Researcher: The surface this antibody Fv covers is a patch of helices and loops, including the C-terminal tail, on a DUF4248 domain-containing protein from unclassified Prevotella.

The target sequence is MFITNHYDQNTNQSSAIGRMELAQSYFPFLLPRSAWQKFKRLLRENPDLSGFAKQRRRTFLPSEVDTIYHHLGRP

The starting design is VH: QVQLVQSGAEVKKPGASVKVSCKASGYTSTGGLMHWVRQAPGQGLEWMGWILFGAGGTNYAQKVQGRVTMTADTSTSTAYMDLRSLRSDDTAVYYCARPDGYIEFAVWGQGTTVTVSS VL: DIVMTQTPLSLSVTPGQPASISCKSSQSLLYAKGYNYLYWYLQKPGQPPQLLIYEASNRASGVPDRFSGSGSGTDFTLKISRVEAEDVGIYYCMQSLEAPYTFGQGTKVEIK

Predicted complex (target, then binder):
């Protein structure tokens, strides 16, 4: 049984957030790479989020995270 | 507007399982969270967890962890909450709820009464 | 877990008079850029909860302006400037800052 870590630490940050960290907030019981692969598929299949699945950066900017939360809900 | 329509009332015996459905209309099911909240008779509201449409991520409240499975069928825009090993204190009205943009728990289903009695 | 405490738990109000409900959280609900993850709901008899106030102070669509929310951090207040018969029910505050998402125990508002 995993000890569940909620990645939203309620911190006042303006820095980029790792894509595997964000993915694990939606898949808290998956390993980071597995969580990212599932999350990437979800992003690719959503027309408003598909650009995030294609980007080469390994992080999301705060504004990009807000866009994702707007479409998916805050986990 | 998004509407959430839930399955009908259920009467169950202790030890049985129940599966409640919640169909979203007026919303594409390409993604997004669906929350489940229950309310025992005369009691307050208790969050049970969420399911992510499409990819199937879940997060369950500790009180029901191990007994609950939340699933979703994106093709029908329907979420399901399956609660197993029912006990009398699982008697409650079960609600689905979802965000509307940034507004969390904005839309609620009509509720499904589950009664667990001998 | 974030504990949400409402006072009073019961309120009996003469029609046309004001009502005020307090909600206190066990930790700050204020997040970056000044957003409070605090919501108010009304559950009328026999109905599901309905959203009144989001992010502490914003009225949801269709909610009369006699309802107002205020507060920040750990202390929040819902006010009804003039209570009407249709306002009867149980009022809940809810935090959405972190799972598990938690509700206050509710405040039952009745007309006397």

How do they meet?

Modeller: All structures and effects here are computed, not measured, with each outcome resting on how a predicted interface is rated. HC and LC mark the binder's heavy and light chains, each numbered sequentially. HC L33, W50 and L52 gather around target Y26, while LC CDR3 hydrogen-bonds to target R74 and P75 in the tail. The template is the best design so far, initially this one.

Researcher: The first trial is HC G32N+G56Q+Y102W + LC Y101D. How does it fare?

Modeller: It ranks worse. In the template, HC Y102 rests against target H70, LC Y101 hydrogen-bonds to the backbone of target P75, and both glycines graze the surface. The variant cannot be placed reliably, so its contacts cannot tell us which mutation is responsible.

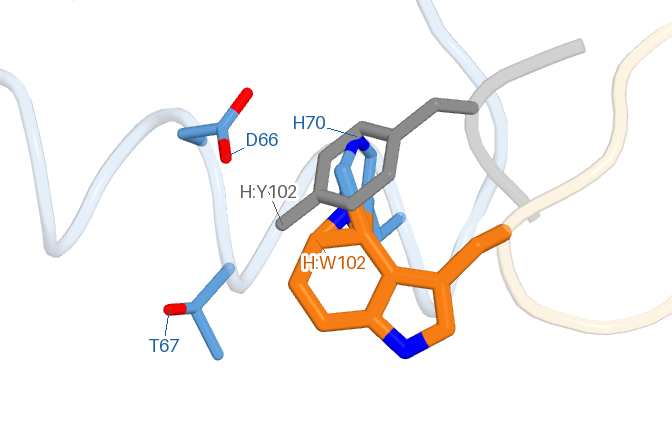
HC Y102W is shown near target D66, T67 and H70, with the old side chain gray, the new one orange and target residues blue. Dashes in these pictures mark polar contacts in a single prediction; the text counts only contacts that most of the models share.

Researcher: What about HC L33F + LC Y31D, both in CDR1 loops?

Modeller: The pair underperforms in silico. HC L33 lies against target Y26 and G73 and shares a backbone hydrogen bond with target L72, whereas LC Y31 only brushes target R74. Phenylalanine may be too bulky there, but the variant's position is uncertain and the two effects cannot be separated.

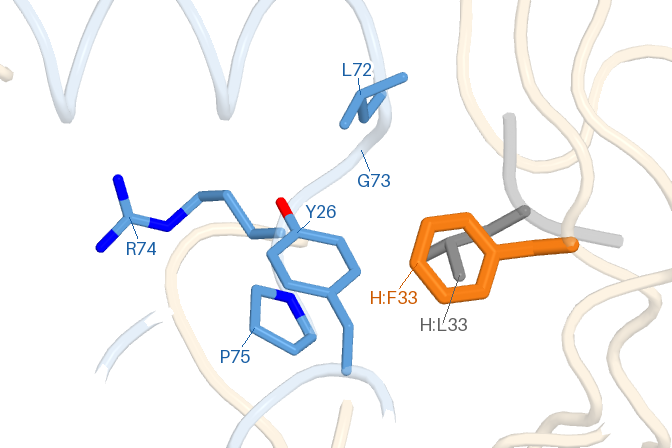
HC L33F is shown with target Y26 and L72 through P75.

Researcher: And HC L33A + LC L97R?

Modeller: The calculation disfavors it, and gives no dependable arrangement. Alanine would remove much of the leucine's packing surface. LC L97 touches target N10 and hydrogen-bonds through its backbone to target R74, so arginine could bring like charges together. Either might explain the decline.

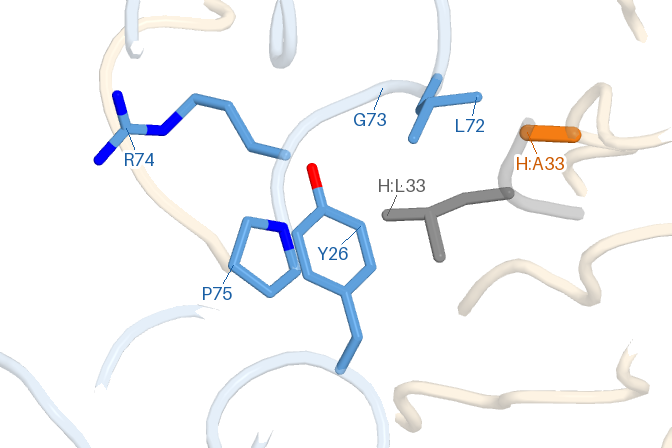
HC L33A appears beside target Y26 and L72 through P75.

Researcher: What does HC T58Y do in CDR2?

Modeller: It ranks far better and becomes the template. Threonine hardly reaches target Y26, P28 and F29, while tyrosine settles against F29. The binder also shifts, bringing HC L33 onto target P75. The larger aromatic side chain probably spans a gap to this hydrophobic loop.

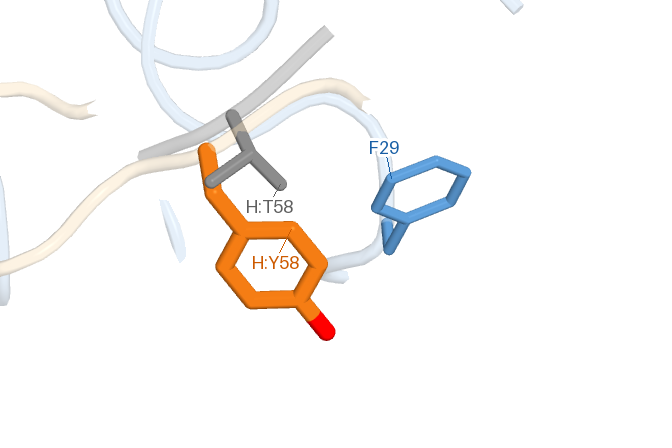
HC T58Y is shown with target F29.

Researcher: How does HC W50M + LC Y101F compare?

Modeller: It underperforms by a wide margin in silico. HC W50, in CDR2, contacts both target Y26 and P75, and methionine lacks its broad ring. Phenylalanine removes the hydroxyl that LC Y101 presumably offers the backbone of target P75. The new contacts are too uncertain to read.

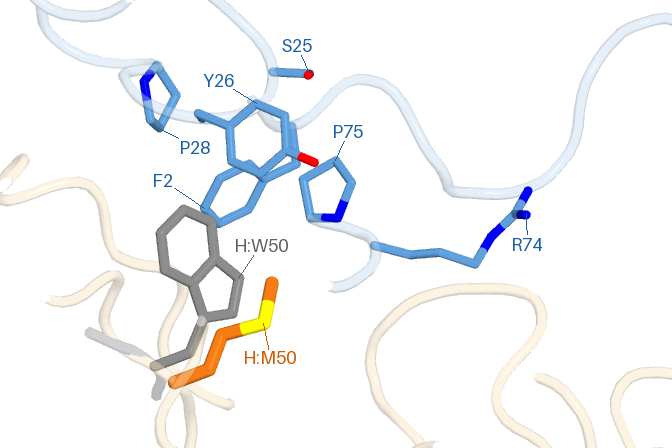
HC W50M is drawn among target F2, S25, Y26, P28, R74 and P75.

Researcher: And HC W50L alone?

Modeller: That ranks far worse, with no trustworthy placement. This trial isolates the position, and suggests that hydrophobicity is insufficient: reaching target Y26 and P75 together seems to take tryptophan's large, flat surface.

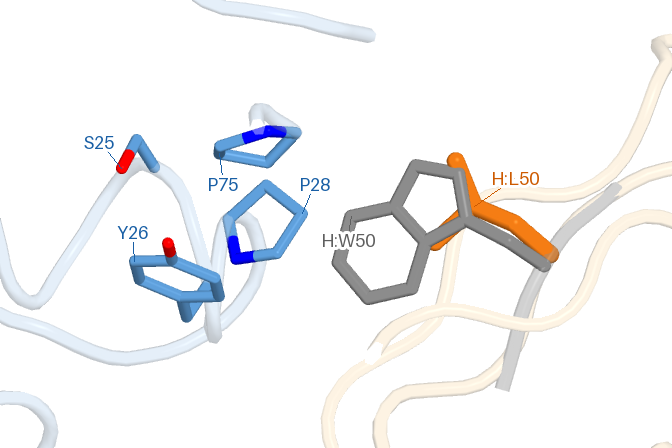
HC W50L is overlaid on the earlier design's pose, with target S25, Y26, P28 and P75.

Researcher: What happens with LC Y35K in CDR1?

Modeller: The ranking is essentially unchanged, and the template stays. Tyrosine leans on target T11, while lysine finds no lasting partner. Elsewhere, LC Y37 gains a hydrogen bond to target R74 and HC L33 leaves target P75. These changes may be minor or may cancel.

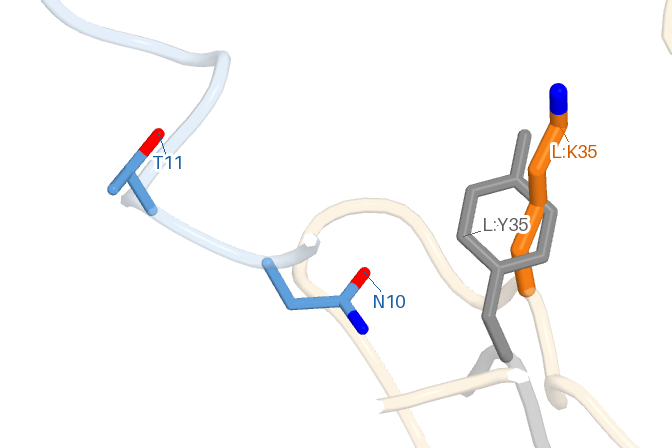
LC Y35K is shown near target N10 and T11.

Researcher: What about HC G57A in CDR2?

Modeller: It is strongly disfavored by the calculation. The glycine only skims target Y26 and F27, yet adding a methyl group leaves the complex poorly defined. The loop may need glycine's small size or its freedom to adopt unusual backbone angles.

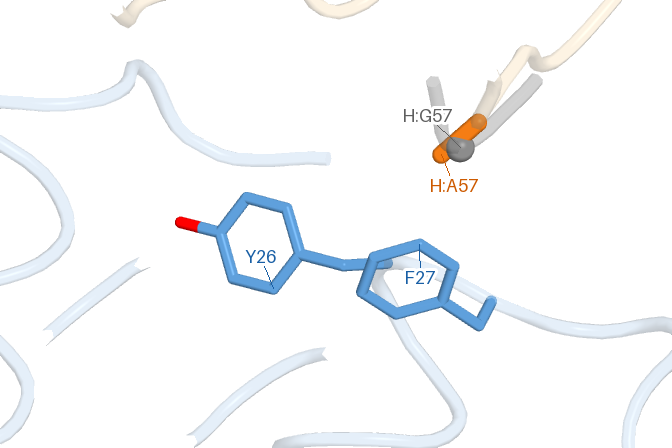
HC G57A appears with target Y26 and F27.

Researcher: How does HC Y58K do?

Modeller: It ranks far worse. The tyrosine's packing against target F29 gives way to glancing contact with target Y26, P28 and F29. Lysine is long, but its flexible, charged side chain appears a poor substitute for a ring beside this nonpolar patch.

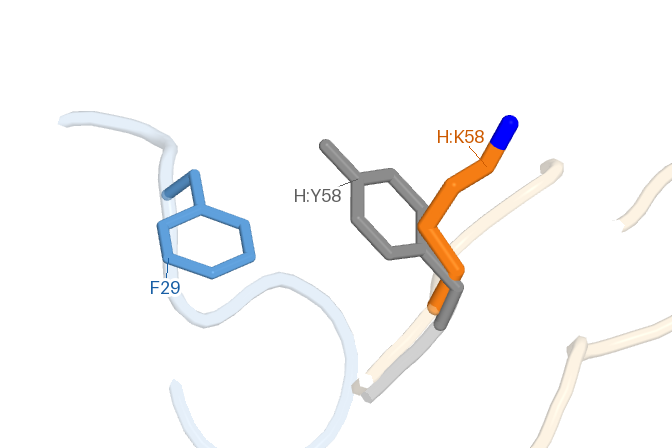
HC Y58K is drawn beside target F29.

Researcher: What comes of HC E104D + LC K33N?

Modeller: The pair outperforms the template in silico and is carried forward. In HC CDR3, E104 packs against target R74 and forms a salt bridge with it, while the shorter aspartate scarcely reaches it. In LC CDR1, position 33 trades faint contact with target T11 and N12 for faint contact with Q13. These contacts do not explain the gain.

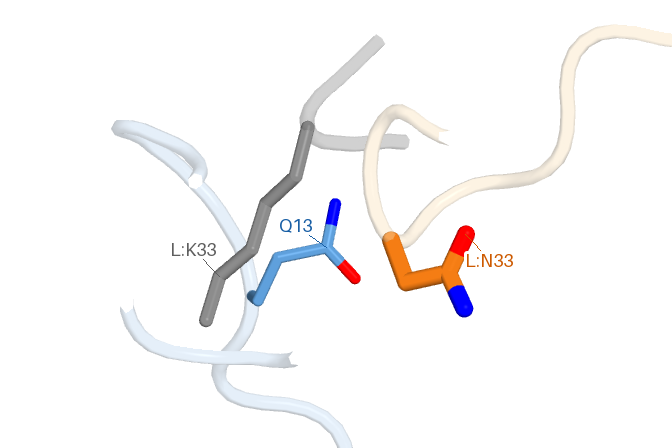
LC K33N is shown near target Q13, with the old binder overlaid on the new pose.

Researcher: And HC G32R+P99L + LC N33S+L97W?

Modeller: This set ranks better and becomes the template. HC R32 hydrogen-bonds to the backbone of target H71, which glycine only grazes, and HC position 99 moves its packing from target G73 to L72. LC S33 leaves target Q13 to sit against P62 and hydrogen-bond to D66. LC W97 keeps the backbone bond to target R74 and adds packing against it, as suits an aromatic ring beside arginine.

The binder shifts too. HC Y102 exchanges target D66 for H71, HC D104 bonds to the backbone of target R74, LC Y31 meets target P62, and HC A55 loses target L42. No single mutation can take the credit.

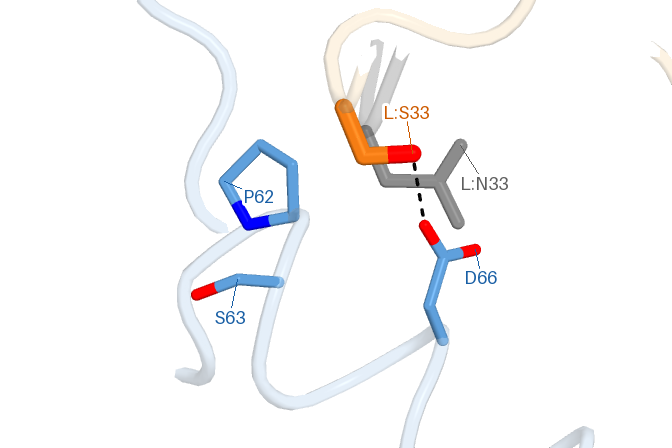
LC N33S is shown with target P62, S63 and D66, the old binder overlaid on the new pose.

Researcher: What is the effect of HC Y58T + LC W97R?

Modeller: The calculation disfavors it heavily. Threonine gives up the packing against target F29. LC R97 retains the backbone bond to target R74 but replaces ring packing with a nearby positive charge. HC L33 also loses target P75, though HC A55 gains a backbone bond to target K38. The earlier single mutation implicates threonine, and repulsion may add to the cost.

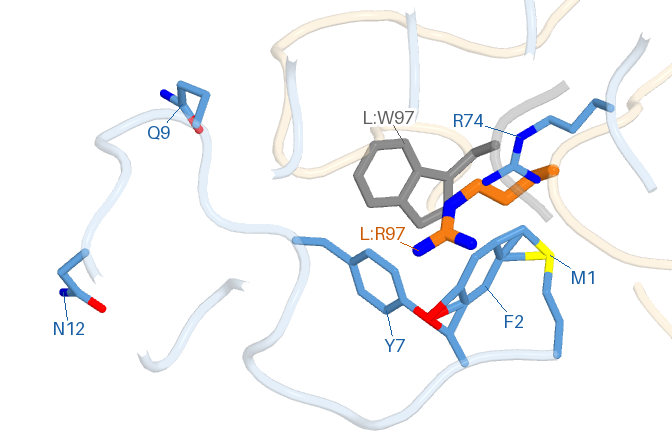
LC W97R appears among target M1, F2, Y7, Q9, N12 and R74.

Researcher: How about HC G57V?

Modeller: It ranks far worse. Valine presses against target F27, and HC D104 picks up target G73, but HC L33 and L52 both lose target Y26, and HC L52 also loses target L42. Together with the alanine result, this suggests that a side chain here disturbs the surrounding hydrophobic fit.

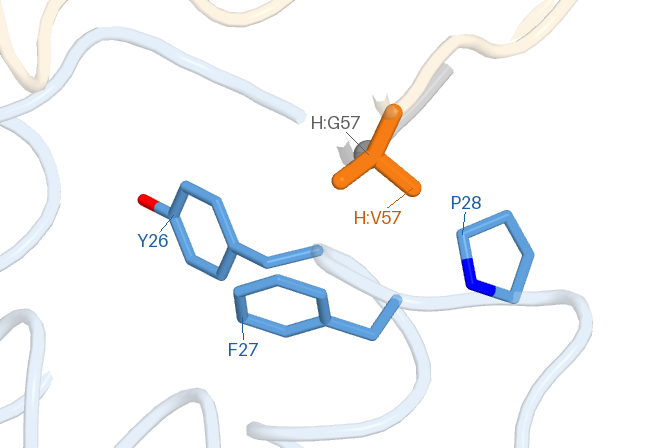
HC G57V is drawn with target Y26, F27 and P28.

Researcher: Where does HC Y58I + LC A32S+W97L+A99P land?

Modeller: It underperforms in silico. HC I58 still touches target F29, LC S32 keeps alanine's contact with target P62, and LC P99 reaches target P75 where alanine has no stable partner. However, LC L97 keeps only the backbone bond to target R74, and HC L33 slips off target P75. Losing two aromatic rings is a plausible cause, though neither is isolated here.

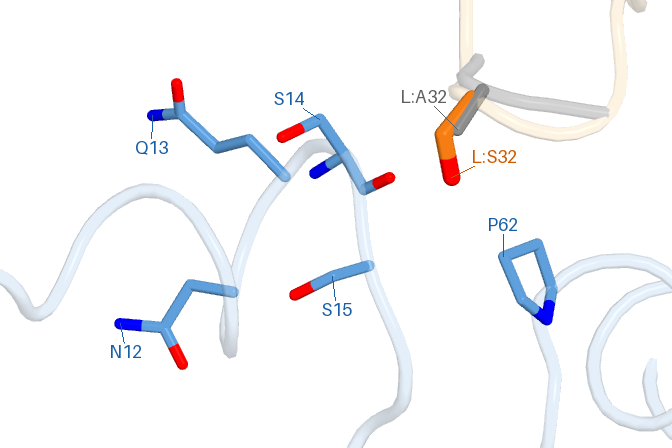
LC A32S is shown with target N12 through S15 and P62.

Researcher: What does HC L99K do in CDR3?

Modeller: It is sharply disfavored by the calculation. Leucine rests on target L72, whereas lysine runs along target H70 through G73 and hydrogen-bonds to the H70 backbone. Meanwhile, HC L33 loses target P75 and HC D104 loses its bond to the target R74 backbone. Partly burying a charge and disturbing the tail contacts may outweigh the added contact.

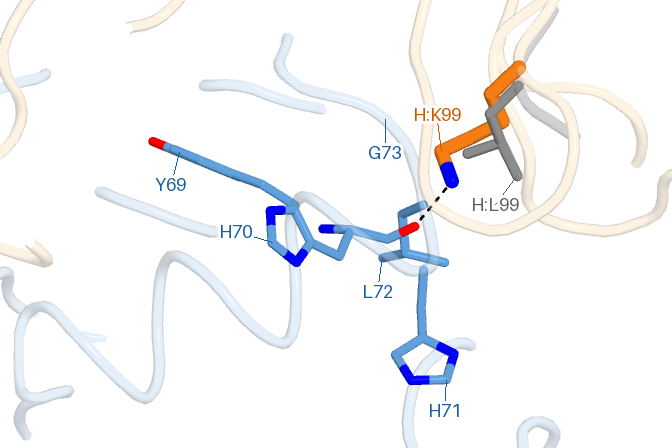
HC L99K appears alongside target Y69 through G73.

Researcher: And HC G101R + LC S33Y+Y35V+Y101W?

Modeller: That combination ranks worse. HC R101 just brushes target H70, where glycine makes no consistent contact. LC Y33 lies against target F2, P62 and S63 but lacks serine's bond to D66. LC V35 loses tyrosine's packing against target D66 and H70. LC W101 touches target R74 and P75 without tyrosine's bonds to their backbone.

As the binder shifts, HC I103 replaces HC Y102 against target H71, HC D104 loses its bond to target R74, and LC Y31 leaves target V65. The lost hydrogen bonds may matter, but the effects cannot be separated.

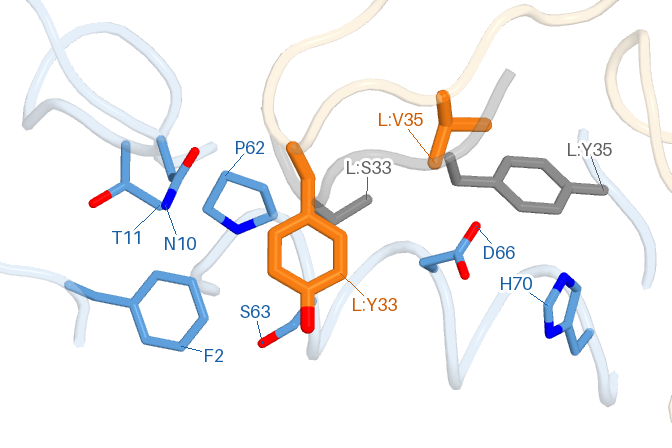
LC S33Y+Y35V is shown with target F2, N10, T11, P62, S63, D66 and H70.

Researcher: Which design is best overall?

Modeller: The one carrying HC G32R+T58Y+P99L+E104D + LC K33S+L97W relative to the start. It ranks far better than the starting design and its predicted interface is confident, though whether it really binds is unknown.

Its sequence is VH: QVQLVQSGAEVKKPGASVKVSCKASGYTSTGRLMHWVRQAPGQGLEWMGWILFGAGGYNYAQKVQGRVTMTADTSTSTAYMDLRSLRSDDTAVYYCARLDGYIDFAVWGQGTTVTVSS VL: DIVMTQTPLSLSVTPGQPASISCKSSQSLLYASGYNYLYWYLQKPGQPPQLLIYEASNRASGVPDRFSGSGSGTDFTLKISRVEAEDVGIYYCMQSWEAPYTFGQGTKVEIK

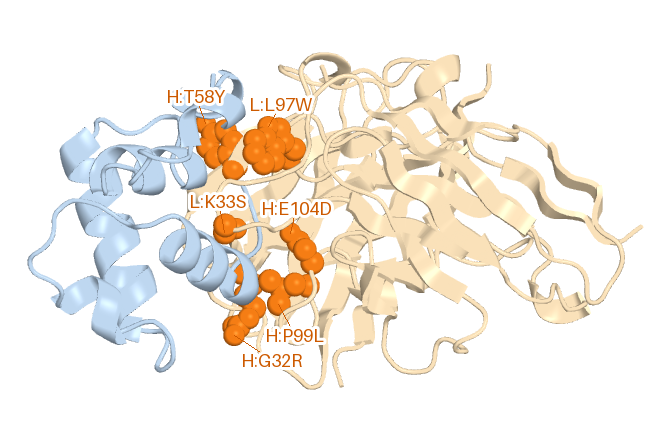
The whole final complex shows the target in pale blue and the binder in pale orange, with side chains that differ from the start as orange spheres.

Researcher: What does this target want from a binder?

Modeller: The predictions favor aromatic and aliphatic packing from the heavy chain. Single mutations give the clearest support to tyrosine at HC 58 against target F29, tryptophan at HC 50 across target Y26 and P75, glycine at HC 57, and leucine over lysine at HC 99 beside target L72. HC L33 and L52 complete the modelled cluster around target Y26.

Less certainly, since the evidence comes from grouped mutations, they favor tryptophan at LC 97 against target R74, and hydrogen-bonding side chains nearby: LC S33 to target D66, HC R32 to the target H71 backbone, and LC Y101 and HC D104 to the tail's backbone.

They disfavor shrinking HC W50, adding a side chain at HC 57, putting lysine at HC 58 or 99, and probably placing arginine at LC 97 beside target R74. Extra local contact is no predicted advantage when it comes at the expense of the surrounding fit.